# Review of a minibinder against a Variovorax DUF192 protein

The target is a DUF192 domain-containing protein from Variovorax, possibly a single domain of it.

Target sequence: MTSLRIDALPSVDLDCNGRRLGVALYLAETFGARLRGLLGQPPLPHGVGLGIQPCSSVHGAGMRFALEVWFLDRSGLVLGIRALAPWRVIVHRGARSVIEWAPGEAQRLGVAVGDRLLQLPRRSAA

Starting binder, 81 residues: EARLYAAIAVTIFANNEGNTEVLEKTVETLAGLLKGKERERMIRRAYKEGAKVKREYENPDDPDPDDLELDFSKDPDDEDN

Backbone model:
């Protein structure tokens, strides 16, 4: 059970304040995704995220790499951007969903607290 | 292991807005997978860290600017007495 196929999940892109980010955001909306997180998974490459909804808290127990976690409200407003180290639990009380990324992804994509994210259909690479 | 299950229990508790009944039921369920001192350590750690989550939800005006972060990287006994 260590090989969750993230790429088999439905995926979307993101708009940030009217700008398409060009990412693959995989959606894990089941209760089990909150229990497992990325346990047993390889590190996420840049441009690939895992969205968890509903969610206001994530853990890194048993993980061997750090993540960056974006906390969002119901409207897609970025409430917080936090590092999640192995064996930590982070909580953002007002959050309704989270996105897990490789460290440094917000800086790479130009996303900051206070930005509003909306889901977009991904463009096919062809 | 005790710290893994404690971290999971507290995360579920936090995802349920600090509902104490959720913490109690989750701890009972996960502790049932452990025995002896591991079970005792898990239970103690979950309630110790869970109290921090409970205070967060009981004090919405708490001036913590970075929200709550809990550290399960240490052996549970490192903070004992």
């Amino acid at each position: 059970m260590t090989s969750l196929r993230i790429d088999a999940l439905p995926s979307v892109d993101l708009d940030c304040n009217g700008r398409r980010l060009g990412v693959a955001l995989y959606l894990a909306e089941t209760f089990g995704a909150r229990l497992r997180g990325l346990l047993g998974q390889p590190p996420l490459p840049h441009g690939v995220g895992l969205g968890i909804q509903p969610c206001s808290s994530v853990h890194g127990a048993g993980m061997r790499f750090a993540l960056e976690v974006w906390f969002l409200d119901r409207s897609g407003l970025v409430l917080g951007i936090r590092a999640l180290a192995p064996w930590r639990v982070i909580v953002h009380r007002g959050a309704r969903s989270v996105i897990e990324w490789a460290p440094g992804e917000a800086q790479r994509l130009g996303v900051a607290v206070g930005d509003r994210l909306l889901q977009l259909p991904r463009r096919s690479a062809a | 292991e005790a710290r893994l299950y404690a971290a999971i229990a507290v995360t579920i508790f936090a995802n349920n807005e600090g509902n104490t009944e959720v913490l109690e039921k989750t701890v009972e369920t996960l502790a049932g997978l452990l025995k002896g001192k591991e079970r005792e350590r898990m239970i103690r750690r979950a309630y110790k860290e869970g109290a921090k989550v409970k205070r967060e939800y009981e004090n919405p005006d708490d001036p913590d600017p970075d929200d709550l972060e809990l550290d399960f990287s240490k052996d549970p006994d490192d903070e004992d007495n």

Every structure and every effect on binding described here comes from computation, not from measurement.

The binder lays a strand along the target's edge: its L68, L70 and F72 pair backbone to backbone with target V91, V89 and W87, while its E69 and D71 form salt bridges with target R88. On the binder's first helix, R3 and L4 rest on target W87, T11 lies against target S57, V58 and H59, and N15 hydrogen-bonds to target S56 and S57. Each mutant is built from and compared with the incumbent, the best design so far. Mutations are always in the binder.

1. After E56->L and P65->E, the binder is predicted to hold the target more tightly than the starting design does. On the third helix, E56 only grazes target R93, whereas L56 packs against target V91 and R93 and makes a backbone hydrogen bond to the latter. Loop residue E65 merely brushes that arginine, but nearby D62 and D66 gain backbone hydrogen bonds to it. Leucine plausibly suits the nonpolar valine and arginine stem, though neither mutation is isolated. Both are carried forward.

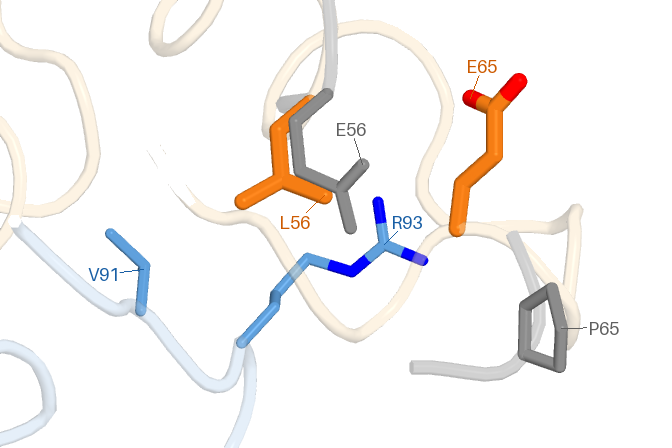
E56->L and P65->E beside target V91 and R93, with old side chains gray, new ones orange and target residues blue. Dashes in these pictures mark polar contacts in a single prediction; the discussion ignores those that don't recur across predictions.

2. The combination E65->Q, D66->I and L68->V is predicted to be strongly unfavorable for binding. No reliable pose emerges. In the incumbent, D66 forms a salt bridge with target R93 and L68 packs on target V91. Isoleucine cannot supply the charge and valine has less reach, so either could contribute. The mutant is dropped.

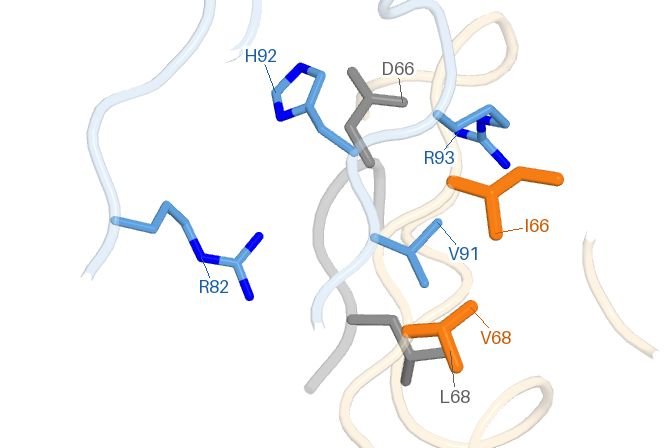
L68->V and D66->I, laid onto the earlier pose, with target R82, V91, H92 and R93.

3. In this binder, F72->R sharply reduces predicted binding. F72, just past the strand, packs against target W87 and V89; with arginine, the model cannot place the binder confidently. A flexible, charged side chain is probably a poor partner for that hydrophobic pair. F72 stays.

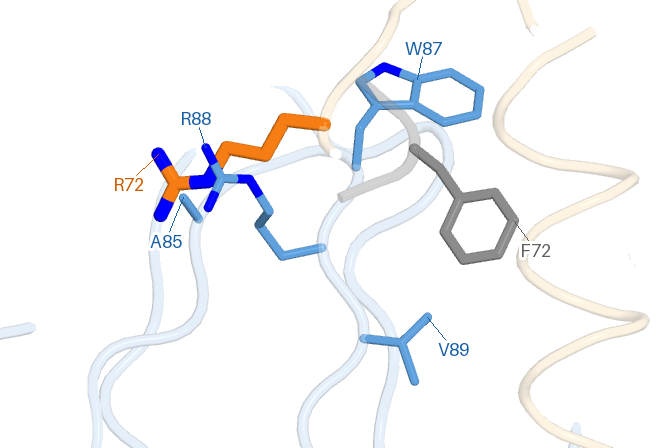
F72->R, laid onto the earlier pose, with target A85, W87, R88 and V89.

4. G50->A appears to have essentially no effect on computed binding. Alanine generally favors a helix more than glycine does, but neither makes lasting target contact from this spot on the third helix. Binder E69 regains a salt bridge to target R82, to no evident benefit. The incumbent stands.

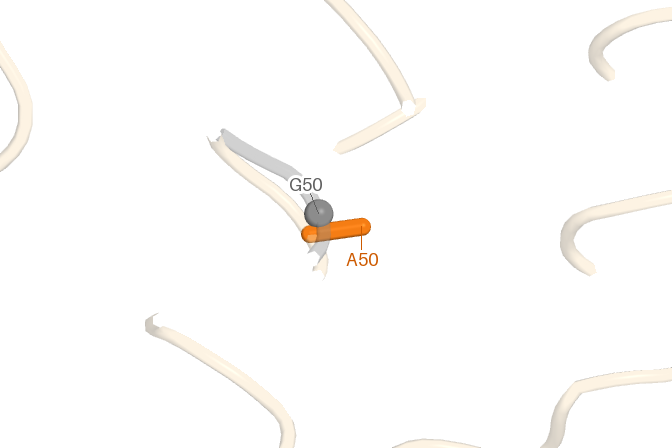
G50->A, with no target residue close enough to draw.

5. P76->D is worth a look because it leaves predicted binding about where it is. Neither residue engages the target from this loop near the C-terminus, so the added charge presumably has no partner there. It is not adopted.

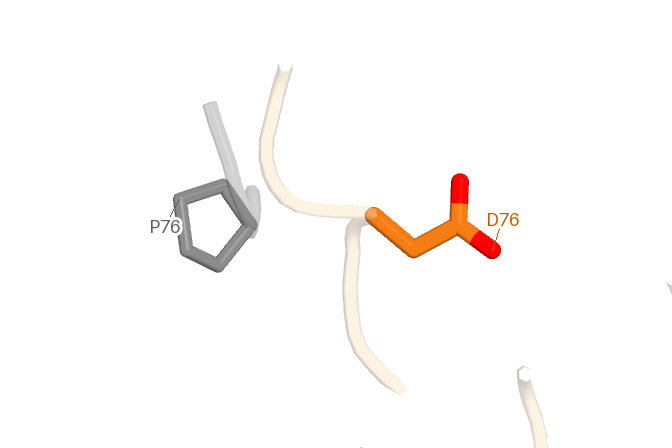
P76->D, with no target residue in drawing range.

6. If N15->Y with D66->F is tested, it is expected to come out far behind the incumbent. The complex has no trustworthy pose. Large rings replace two small polar anchors: N15, which hydrogen-bonds to the backbone of target S56 and S57, and D66, which pairs with target R93. Either loss could be responsible, and both mutations are discarded.

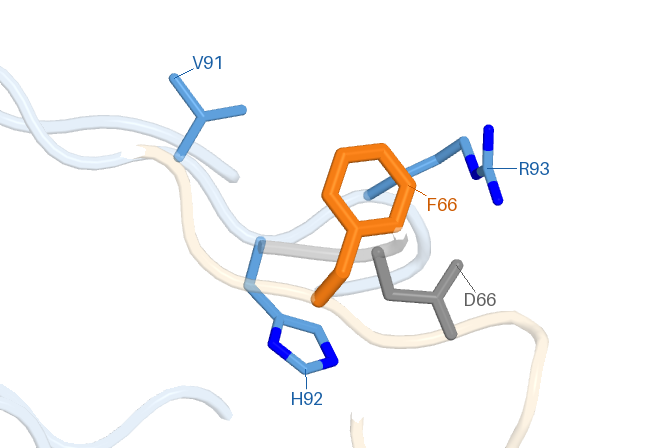
D66->F, laid onto the earlier pose, with target V91, H92 and R93.

7. After F72->Y, the modelled binder holds the target much more loosely than the incumbent does. Tyrosine keeps both the backbone pairing with target W87 and the packing on target W87 and V89, so the contacts do not explain the drop. The added hydroxyl may be costly in a nonpolar site. Phenylalanine is retained.

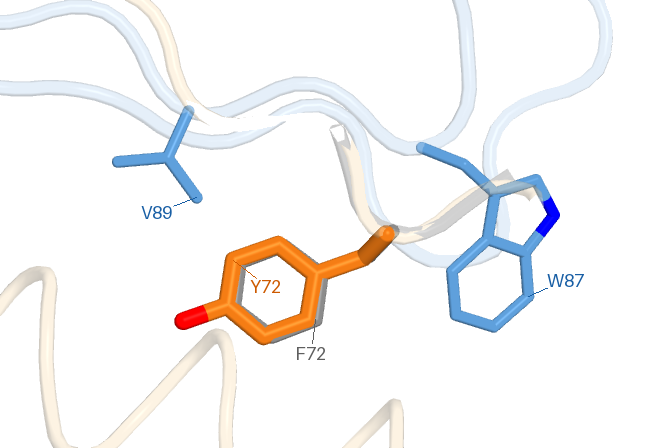
F72->Y against target W87 and V89.

8. Together, T11->F, N15->D and P60->D are computed to be unfavorable for binding. F11 keeps the threonine's partners and also reaches target R34 and L35, D15 forms a salt bridge with target R34, and loop residue D60 packs on target R93. However, binder I12 loses target L35, and binder A14 loses its hydrogen bond to target S56. The bulkier ring may disturb how the helix sits, but the mutations cannot be separated. None is kept.

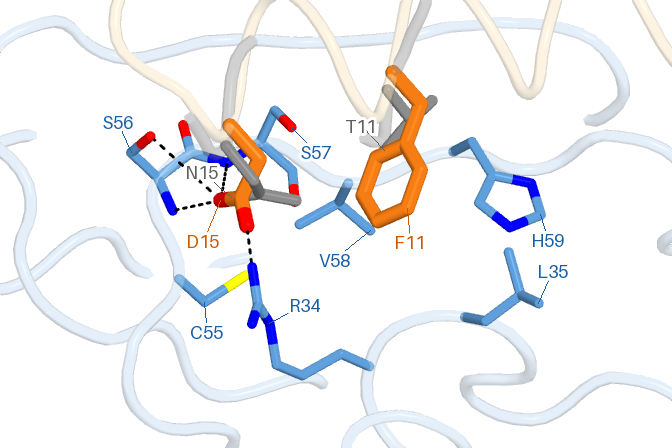
T11->F and N15->D with target R34, L35 and C55 through H59.

9. In this binder, P60->Y does not appreciably alter predicted binding. Proline barely reaches target R93, and tyrosine makes a backbone hydrogen bond to it. Several binder residues already engage that arginine, so another bond may add little. The incumbent is unchanged.

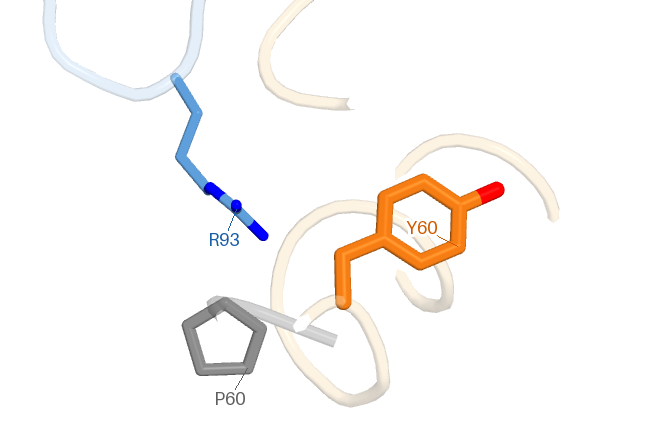
P60->Y near target R93, with the old binder laid onto the new pose.

10. The set E17->G, L33->K and D67->Y appears to improve modelled binding. Position 17, in a loop, and position 33, on the second helix, make no lasting target contact before or after. On the strand, D67 has a salt bridge with target R82 and a hydrogen bond to target H92; Y67 trades these for packing on target F71, R82 and I90. A ring covering that largely nonpolar patch is a plausible cause, though it is not tested alone. This mutant becomes the incumbent.

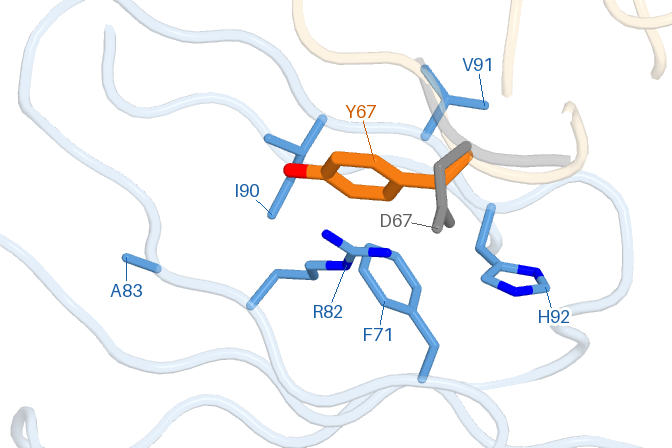
D67->Y with target F71, R82, A83, I90, V91 and H92.

11. L4->S, Y67->R and E69->N together merit a look because they hardly move predicted binding. S4 keeps target W87 but loses A61, R67 leaves target F71 and I90 while packing on R82 and H92, and N69 meets target R88 with a hydrogen bond in place of a salt bridge. New first-helix contacts with target S57 and H59 may compensate. Evidently the model can do without tyrosine at 67 in this combination. The incumbent remains.

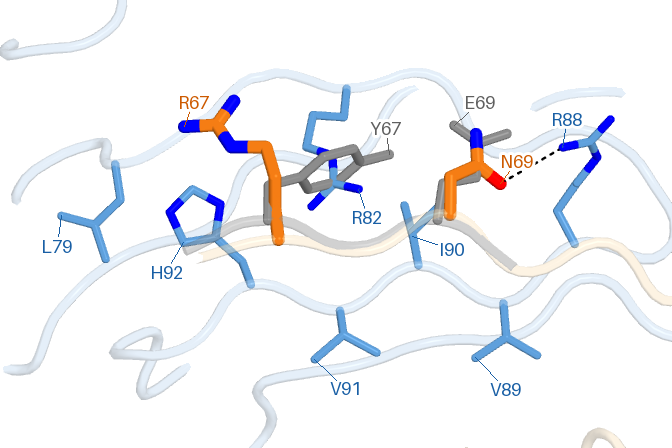
Y67->R and E69->N with target L79, R82 and R88 through H92.

12. If P60->W with F72->H is tested, the model expects it to trail the incumbent. W60, like proline, only skims target R93. H72 keeps the backbone pairing with target W87 but no longer packs on target W87 or V89. Given the other results at 72, the smaller, more polar ring is the likelier cause. Neither mutation goes forward.

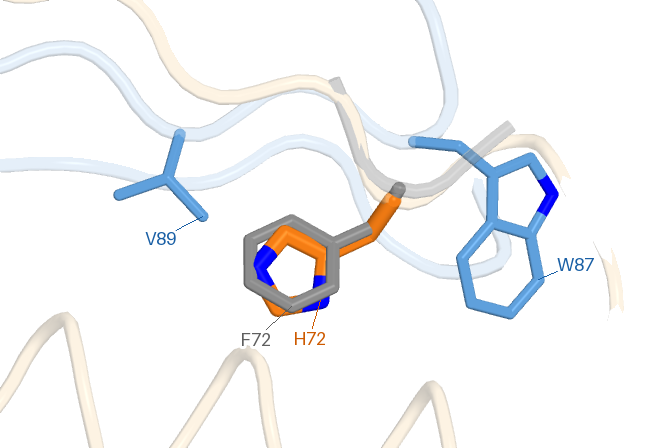
F72->H with target W87 and V89.

13. After P76->D, now on the updated incumbent, the binder is predicted to hold the target about as tightly as before. The position again forms no persistent target contact, and proline stays.

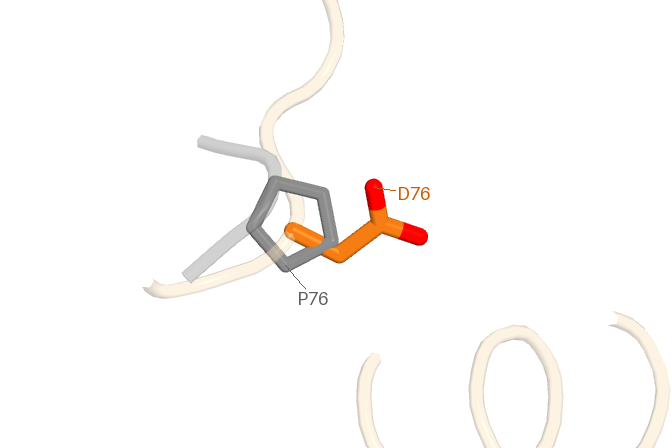
P76->D, with no target residue near enough to show.

14. The trio L4->Y, Y67->I and L68->Q is unfavorable for computed binding. Y4 keeps leucine's contacts with target A61 and W87, and Q68 keeps the backbone pairing with target V91. I67 gives up target F71 and I90, but so does R67 in mutant 11 without a net penalty, so that loss is an incomplete explanation. A polar residue at 68 may also matter. The mutant is set aside.

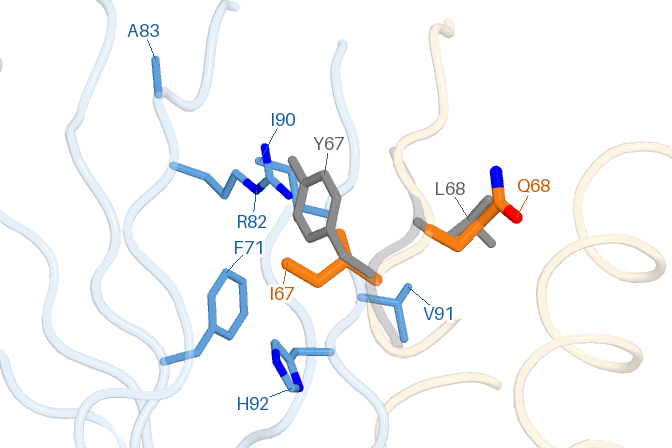
Y67->I and L68->Q with target F71, R82, A83, I90, V91 and H92.

15. In this binder, N15->I with F72->G greatly reduces predicted binding. I15 packs on target C55 and S57 but cannot make asparagine's side-chain hydrogen bonds. G72 still pairs with the backbone of target W87 but has no side chain to cover target W87 and V89. Both losses probably count, and neither mutation is retained.

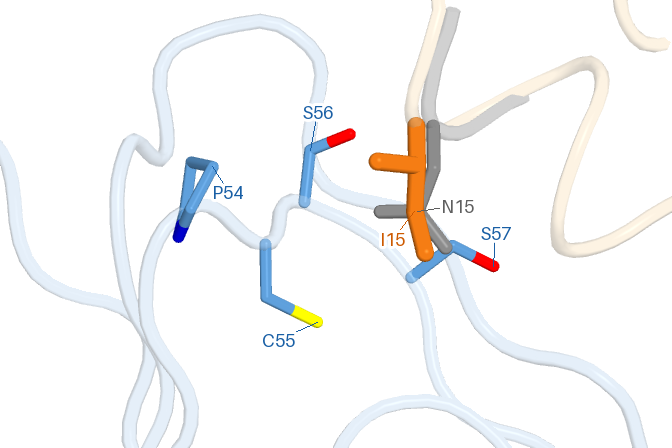
N15->I with target P54, C55, S56 and S57.

16. E1->S appears to improve binding in the model. Neither residue makes lasting contact with the target, so the interface offers no explanation. Serine may cap the first helix better, but that is conjecture. The mutation joins the incumbent.

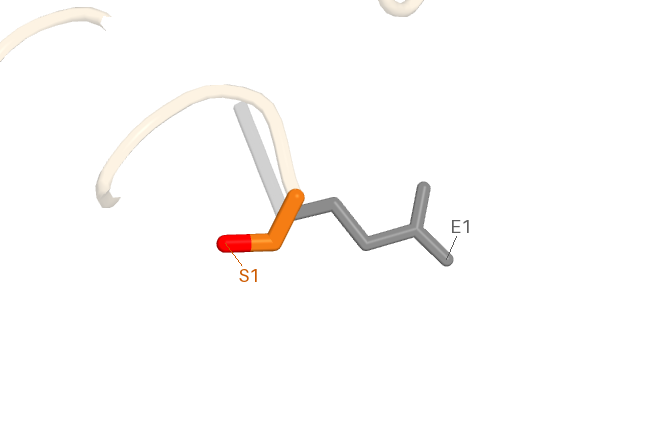
E1->S, with no target residue close enough to draw.

17. Y67->W with L70->Q is worth a look because it impairs predicted binding. W67 keeps tyrosine's partners and adds target G80 and H92. Q70 preserves the backbone pairing with target V89 but stops packing against it. Losing that hydrophobic contact may outweigh the larger ring's reach, although tryptophan could itself fit poorly. Both are dropped.

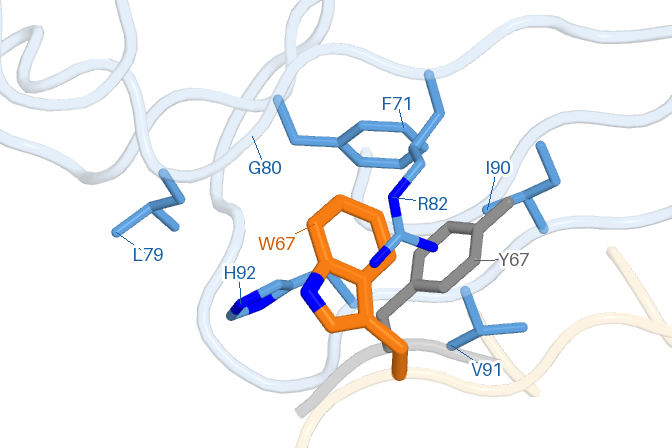
Y67->W with target F71, L79, G80, R82, I90, V91 and H92.

The best design overall is mutant 16, which carries E1->S, E17->G, L33->K, E56->L, P65->E and D67->Y. Its interface is modelled with confidence, and it is predicted to bind far better than the start.

Final sequence: SARLYAAIAVTIFANNGGNTEVLEKTVETLAGKLKGKERERMIRRAYKEGAKVKRLYENPDDPDEDYLELDFSKDPDDEDN

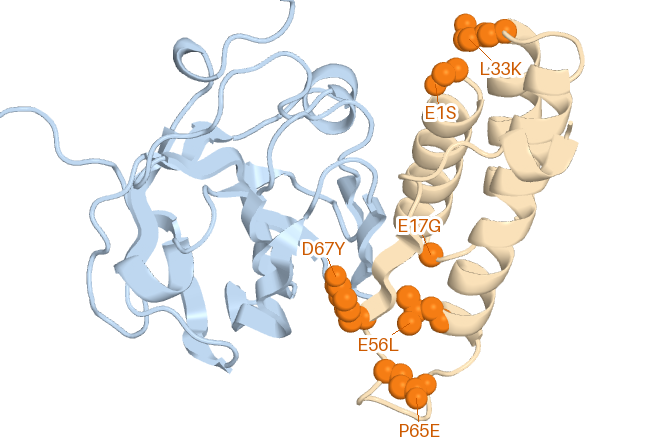
The final complex, target pale blue and binder pale orange, with side chains that differ from the start as orange spheres.

For this target, the predictions favor a binder strand paired with target W87, V89 and V91, with nonpolar side chains alongside. The firmest preference is phenylalanine at binder position 72: arginine and tyrosine each fare far worse alone, and mutants containing histidine or glycine also fall behind. Leucines at 68 and 70 look worth keeping, as do asparagine at 15 for the backbone of target S56 and S57 and aspartate at 66 for target R93, though all that evidence comes from combined mutations.

Leucine at binder position 56 and tyrosine at 67 each accompany a predicted gain and cover nonpolar target surface. Acidic residues at 69 and 71 complement target R88, although 69 accepts asparagine in one combination. Changes at 50, 60 and 76 offer little on their own. The predictions argue against putting polar groups on the target's W87 and V89 patch, swapping the binder's small polar anchors for hydrophobic residues, or assuming that a larger side chain with more contacts makes a better design.